A helical protein surface that mixes aromatic, polar and charged side chains poses a double problem: a binder must cover the hydrophobic groups while offering partners to the polar groups it strips of water. The target here, a DUF1129 domain-containing protein from Enterococcus, presents such a surface to a nanobody. Every structure and outcome described is a prediction, and none rests on a binding measurement.

Target sequence, possibly one domain of the protein: MDYETKLKDECLIGIKEGRIEEKNRNARNIIIAFKANQAAPSFIFQFVKSAFKDDLTDEEIQQMIDEVEERN

Starting nanobody: EVQLVESGGGVVQPGRSLRLSCAASGFTFSNSQMHWVRQAPGKGLEWIGNIEDDSSTDYNPSLKSLVTISRDDSTNTLYLQMNSLRAEDTAIYYCARFTGGPVPVFYWGKGTLVTVSS

Computed backbone of the complex, before any changes:
Amino acid sequence: MDYETKLKDECLIGIKEGRIEEKNRNARNIIIAFKANQAAPSFIFQFVKSAFKDDLTDEEIQQMIDEVEERN
Amino acid sequence: EVQLVESGGGVVQPGRSLRLSCAASGFTFSNSQMHWVRQAPGKGLEWIGNIEDDSSTDYNPSLKSLVTISRDDSTNTLYLQMNSLRAEDTAIYYCARFTGGPVPVFYWGKGTLVTVSS
Repeated sequence: MDYETKLKDECLIGIKEGRIEEKNRNARNIIIAFKANQAAPSFIFQFVKSAFKDDLTDEEIQQMIDEVEERN
Repeated sequence: EVQLVESGGGVVQPGRSLRLSCAASGFTFSNSQMHWVRQAPGKGLEWIGNIEDDSSTDYNPSLKSLVTISRDDSTNTLYLQMNSLRAEDTAIYYCARFTGGPVPVFYWGKGTLVTVSS
């Protein structure tokens, strides 16, 4: 029996933290891809908000868009 | 292989309605998040809305009174109903599939042209 079938508070916290980090990476990669295809920031915002609506706030999305733009 | 094929575009008079279709193949349509996007001549991409696997919808606030997105999972088809069309609605309309995960994947159809002739 592997230990992954035994879930506890510590394990659930680790899974939740991994999910949040993956979500942020996923959203940034989408923003990068859209910017590479010359999509306007307003389109990127609306698309990302729709795709991740409950998982990202407006402020988080805007910050990610600004970060990708700044690295140019 | 994922394929998305839009149809139903053409020339339409202002004030009329038009329904676009998007035929999907190569993936499990019934568990997919699908989007409609358009691009008017000389303008950037504009997000129209999405529909979730449970058929819940979300729309661009500027378009929400004019458009309705629906899906038919038995025919793997996504629909966009557009009402009260205006010249500014002239655009190429694309359907898009989004999947989350470590490497996000989105696919675009070839688009269907809608021309609203005054």

Numbering runs sequentially along each chain, without an antibody scheme, and residues belong to the nanobody unless assigned to the target. Each candidate is made from, and compared with, the incumbent, the best design so far.

## Candidate 1: positions 104 and 105

P104→A + V105→H, in CDR3, is predicted to be very helpful. The starting design has no reliable binding geometry, whereas this candidate settles with A104 against target N26. H105 finds no lasting partner. Removing proline may let the loop adopt a better shape, although the effects of the two changes cannot be separated. Both are carried forward.

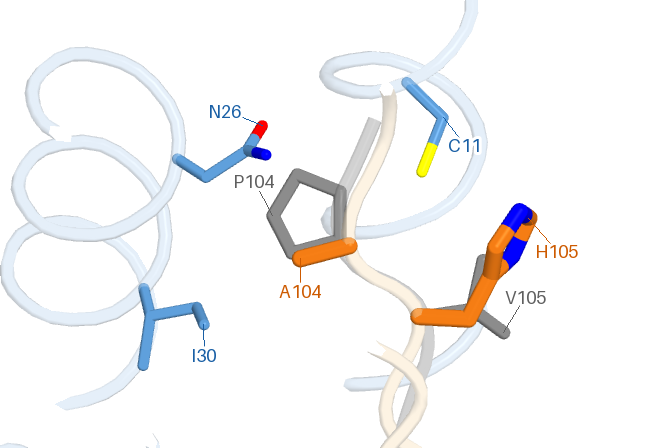
P104→A + V105→H near target C11, N26 and I30, with the old binder overlaid on the new pose, old side chains gray, new ones orange and target residues blue. Only one of the repeated predictions is pictured each time, with dashes for its possible hydrogen bonds; the discussion ignores those that don't recur across predictions.

## Candidate 2: positions 52, 104 and 105

E52→D + A104→P + H105→L is predicted to be harmful. In CDR2, D52 still touches target K53 but lacks the salt bridge of E52, plausibly because aspartate is shorter. The restored proline meets target I30 as well as N26, and position 105 stays out of contact. Framework N60 also loses its hydrogen bond to target Q46.

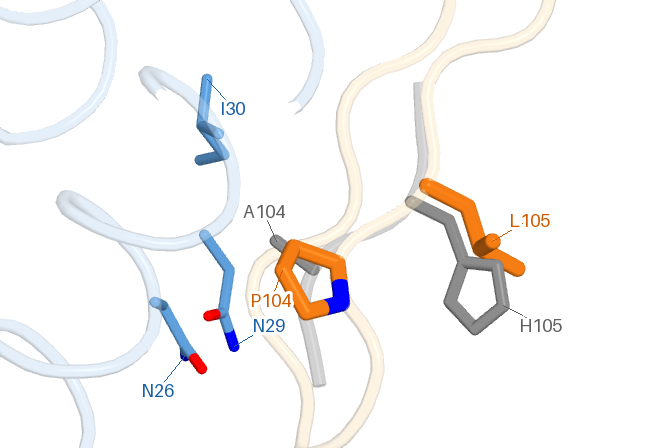
A104→P + H105→L near target N26, N29 and I30, with the old binder overlaid on the new pose.

## Candidate 3: positions 98, 101 and 102

The CDR3 combination F98→I + G101→N + P102→Y is predicted to be harmful. F98 lies against target I30, A51 and F52, while I98, in a shifted pose, meets target I30 and F47. The backbone hydrogen bond from G101 to target N26 disappears, and N101 and Y102 only graze that residue. Losing either the ring or the bond could contribute.

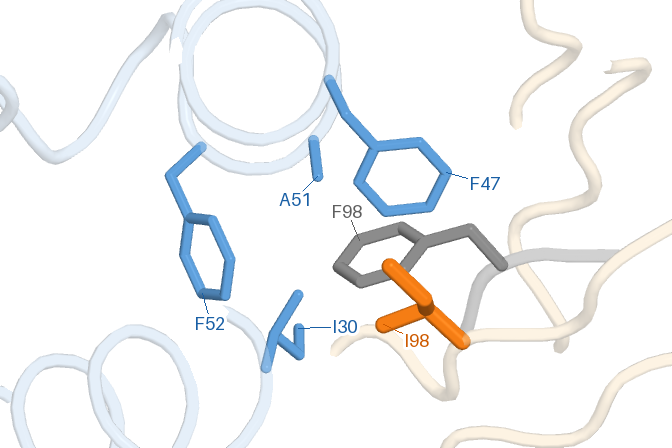
F98→I among target I30, F47, A51 and F52.

## Candidate 4: positions 31, 100 and 101

Together, N31→R + G100→R + G101→H are predicted to be helpful. Where G100 had no stable contact, R100 rests on target F52 and makes a backbone hydrogen bond to target N26. Position 101 trades its own bond to that asparagine for one to target E22, and in CDR2, D58 gains a hydrogen bond to target S50. Position 31 stays out of contact, so the added reach of CDR3 is the likelier explanation. All three changes enter the incumbent.

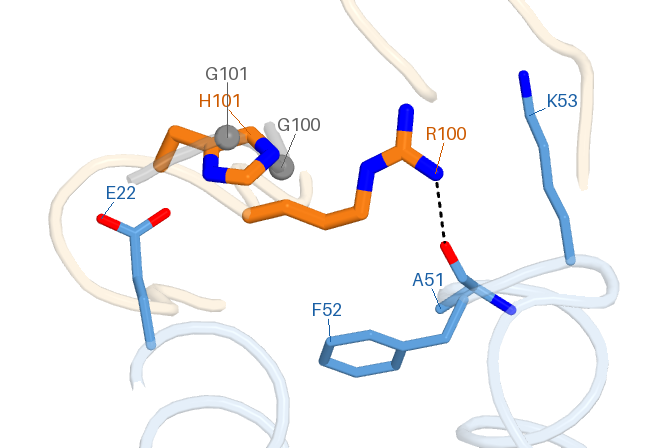
G100→R + G101→H with target E22, A51, F52 and K53.

## Candidate 5: position 33

On its own, Q33→W in CDR1 is predicted to be harmful. Glutamine both touches target A51 and hydrogen bonds to its backbone, whereas tryptophan keeps only the packing. E52 also parts from target K53, and D58 from target S50, suggesting that the bulky ring disturbs neighbouring polar contacts.

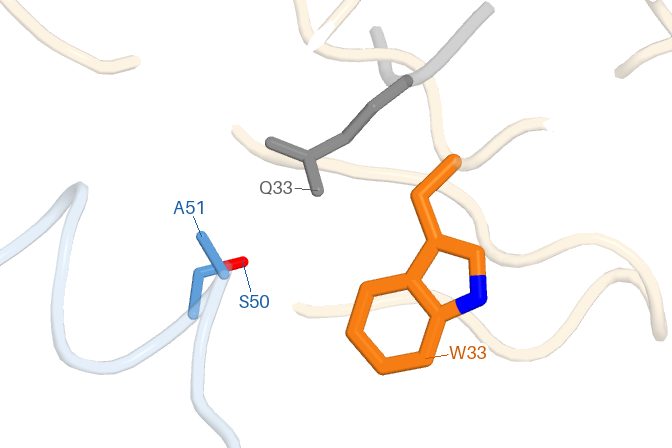
Q33→W beside target S50 and A51.

## Candidate 6: positions 98, 101 and 104

F98→W + H101→K + A104→S is predicted to be very harmful. In the incumbent, F98 sits among target I30, F47, A51 and F52, H101 bonds to target E22, and A104 makes a backbone hydrogen bond to target N26. The candidate cannot be placed reliably, so its contacts do not reveal which change is responsible.

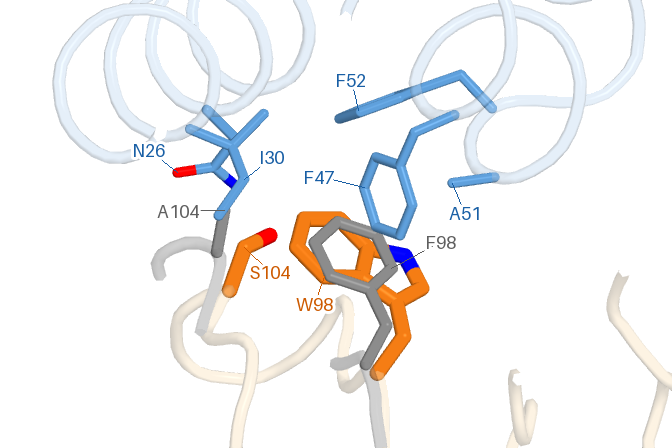
F98→W + A104→S overlaid on the incumbent's pose, near target N26, I30, F47, A51 and F52.

## Candidate 7: position 106

The single change F106→V is predicted to be helpful. Phenylalanine contacts target F34 and F47, and valine retains only the latter. However, framework W108 now covers target F34, and R100 lies against target D55. The smaller side chain may allow its neighbours to settle more closely, outweighing the loss of D58 packing on target S50 and of a P102 backbone bond to target N26. V106 is kept.

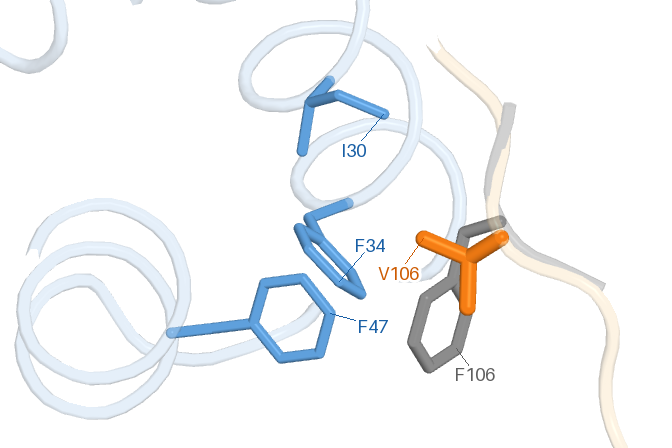
F106→V with target I30, F34 and F47.

## Candidate 8: positions 33 and 50

The pair Q33→W + N50→T is predicted to be very harmful. W33 reaches target K53 but again gives up the bond to the backbone of target A51. T50 still bonds to target S50, though without asparagine's additional bond to its backbone. D58 and N60 lose their hydrogen bonds too, which suggests an interdependent polar network.

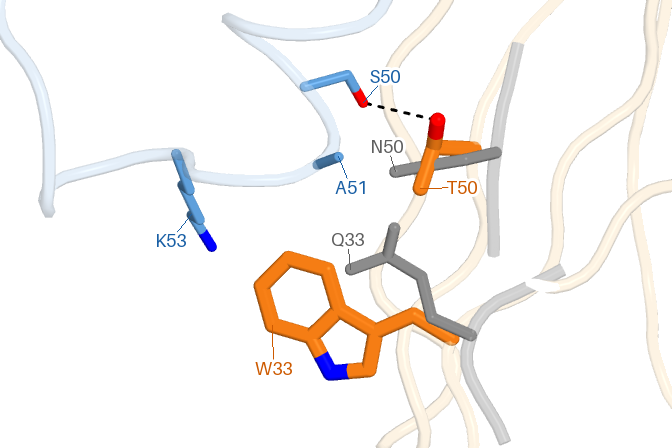
Q33→W + N50→T beside target S50, A51 and K53.

## Candidate 9: positions 35 and 100

For H35→Y + R100→Y, the predicted effect is severely harmful. H35 in CDR1 had rested on target F47 and A51, while R100 formed a salt bridge with target D55. No dependable pose remains. Crowding at 35 and loss of charge at 100 are both possible causes.

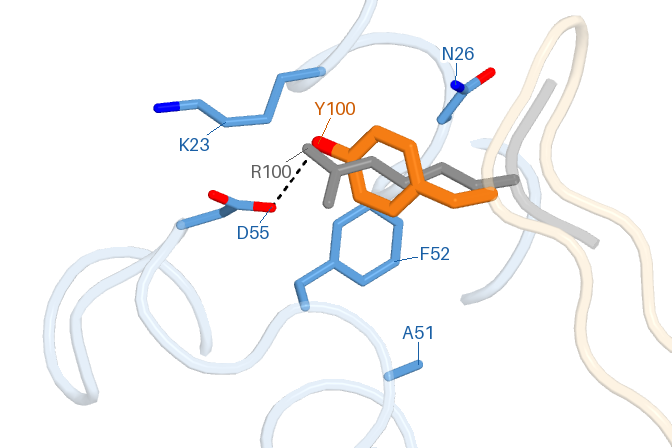
R100→Y with target K23, N26, A51, F52 and D55.

## Candidate 10: positions 33, 100 and 106

Introducing leucines through Q33→L + R100→L + V106→L is predicted to be very harmful. The complex has no well-defined arrangement. Leucine's side chain can reproduce neither the Q33 hydrogen bond to target A51 nor the R100 salt bridge, and it adds bulk where V106 meets target F47. Any of these could matter.

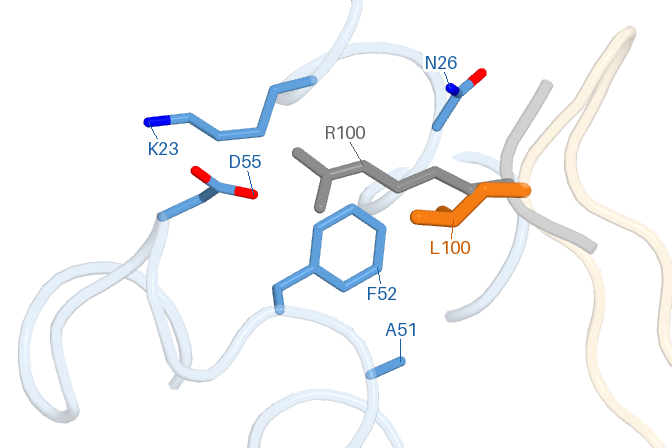
R100→L with target K23, N26, A51, F52 and D55.

## Candidate 11: position 35

H35→W alone is predicted to be very harmful. Tryptophan preserves the contacts with target F47 and A51 and even adds a hydrogen bond to target S50. Yet Q33 loses its hold on target A51, and framework W47 leaves target F47. The larger ring appears to gain its contacts by displacing its neighbours.

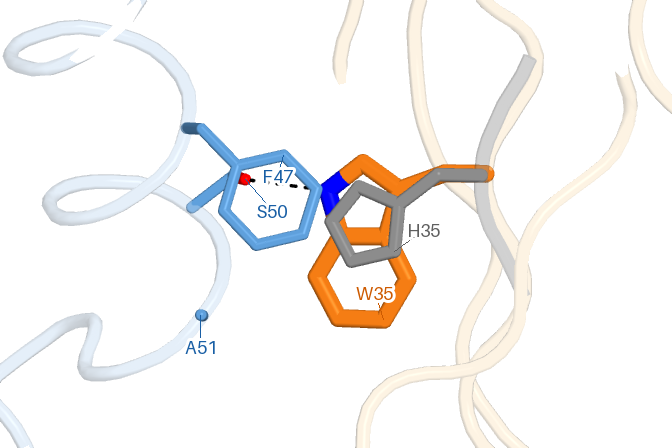
H35→W against target F47, S50 and A51.

## Candidate 12: positions 35, 98 and 106

H35→L + F98→L + V106→Y is predicted to be severely harmful. Each of the replaced residues touches target F47, and the candidate adopts no trustworthy pose. Reshaping the surface around that ring probably spoils the fit, though no single change can be blamed.

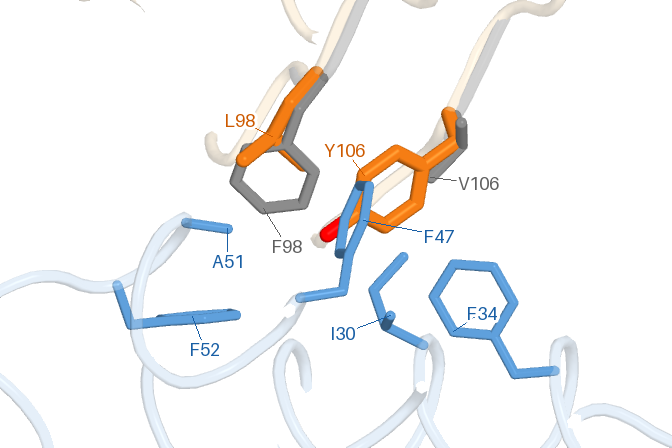
F98→L + V106→Y overlaid on the incumbent's pose, near target I30, F34, F47, A51 and F52.

## Candidate 13: positions 33 and 106

Combined, Q33→W + V106→I are predicted to be harmful. I106 extends valine's contact with target F47 to target I30 and F34, but W33 abandons target A51 for K53. Hydrogen bonds from N50 to the backbone of target S50, and from D58 to the same serine, also vanish. The extra packing seemingly fails to repay these polar losses.

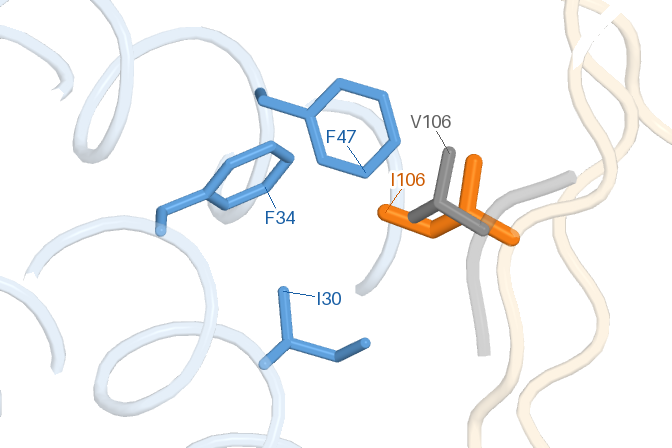
V106→I with target I30, F34 and F47.

## Candidate 14: positions 31, 100 and 105

R31→D + R100→E + H105→A is predicted to be harmless, with no clear gain, so the incumbent stands. E100 replaces the salt bridge to target D55 with one to target K23 and hydrogen bonds to target N26. This may offset the bonds lost between H101 and target E22 and between A104 and target N26. Positions 31 and 105 have little or no contact in either design.

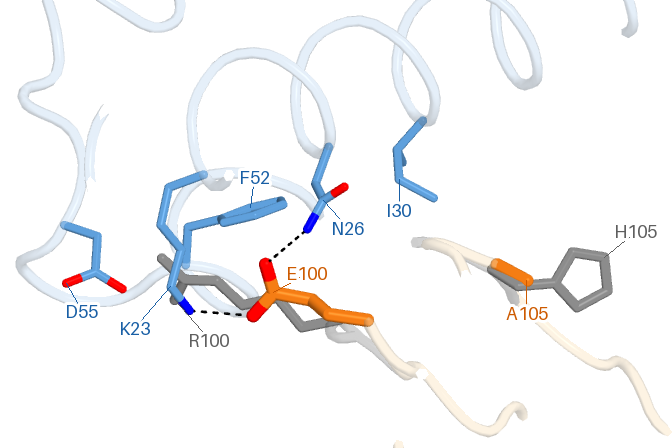
R100→E + H105→A near target K23, N26, I30, F52 and D55.

## Candidate 15: positions 56 and 58

In CDR2, S56→P + D58→E is predicted to be harmless but no improvement, and is not adopted. Position 56 has no steady partner before or after. The longer E58 keeps the hydrogen bond to target S50 and adds a salt bridge to target K53, while E52 loses contact with that lysine, perhaps making an even trade.

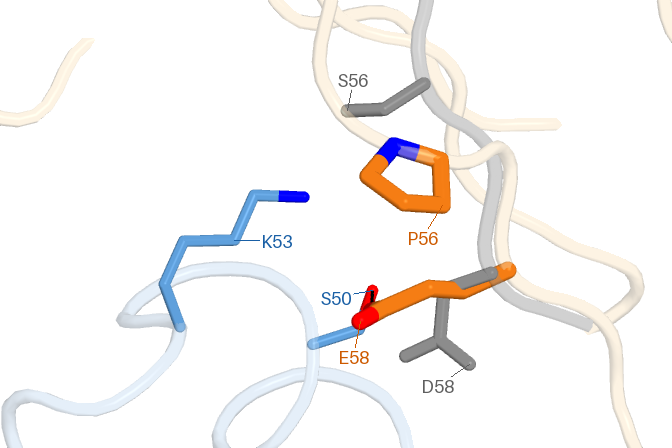
S56→P + D58→E with target S50 and K53.

## Candidate 16: positions 98, 100 and 103

F98→W + R100→N + V103→L is predicted to be harmful. W98 misses target F47, and N100 merely brushes target N26, forfeiting arginine's contacts with target F52 and D55. Position 103 remains marginal, while D58 and H101 lose their hydrogen bonds. A poorer ring fit and a shorter, neutral residue at 100 may both contribute.

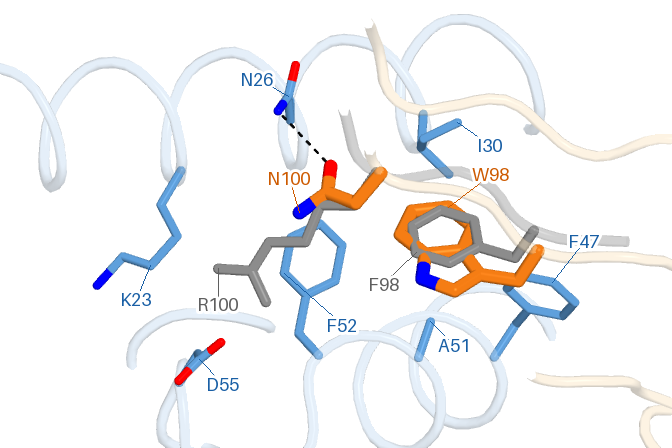
F98→W + R100→N among target K23, N26, I30, F47, A51, F52 and D55.

## What the target asks of a binder

The best design overall is candidate 7, which carries N31→R + G100→R + G101→H + P104→A + V105→H + F106→V. It is predicted to be far better than the start, with a confidently modelled interface.

Final sequence: EVQLVESGGGVVQPGRSLRLSCAASGFTFSRSQMHWVRQAPGKGLEWIGNIEDDSSTDYNPSLKSLVTISRDDSTNTLYLQMNSLRAEDTAIYYCARFTRHPVAHVYWGKGTLVTVSS

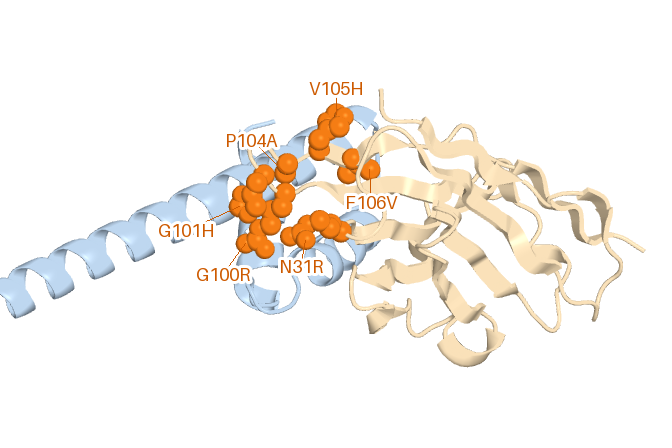
The final complex, with the target pale blue, the nanobody pale orange and side chains that differ from the start as orange spheres.

The predictions favor a closely fitted hydrophobic centre, with H35, W47, F98 and V106 around target F47. The framework takes a substantial part, as V37, L45 and W47 cover target F43 and W108 covers target F34. Single changes support histidine over tryptophan at 35 and valine over phenylalanine at 106, whereas the case for phenylalanine at 98 rests on combined changes.

Around this centre, they favor hydrogen-bonding side chains: Q33 for the backbone of target A51, N50 and an acid at 58 for target S50, N60 for target Q46, and H101 for target E22. Position 100 appears to suit a long, charged residue of either sign, since target D55 and K23 are both within reach, and a small alanine at 104 fits beside target N26. The predictions argue against tryptophan at 33 or 35 and, less certainly, against proline at 104 or a neutral residue at 100. More generally, they disfavor added bulk that gains packing at the cost of neighbouring hydrogen bonds.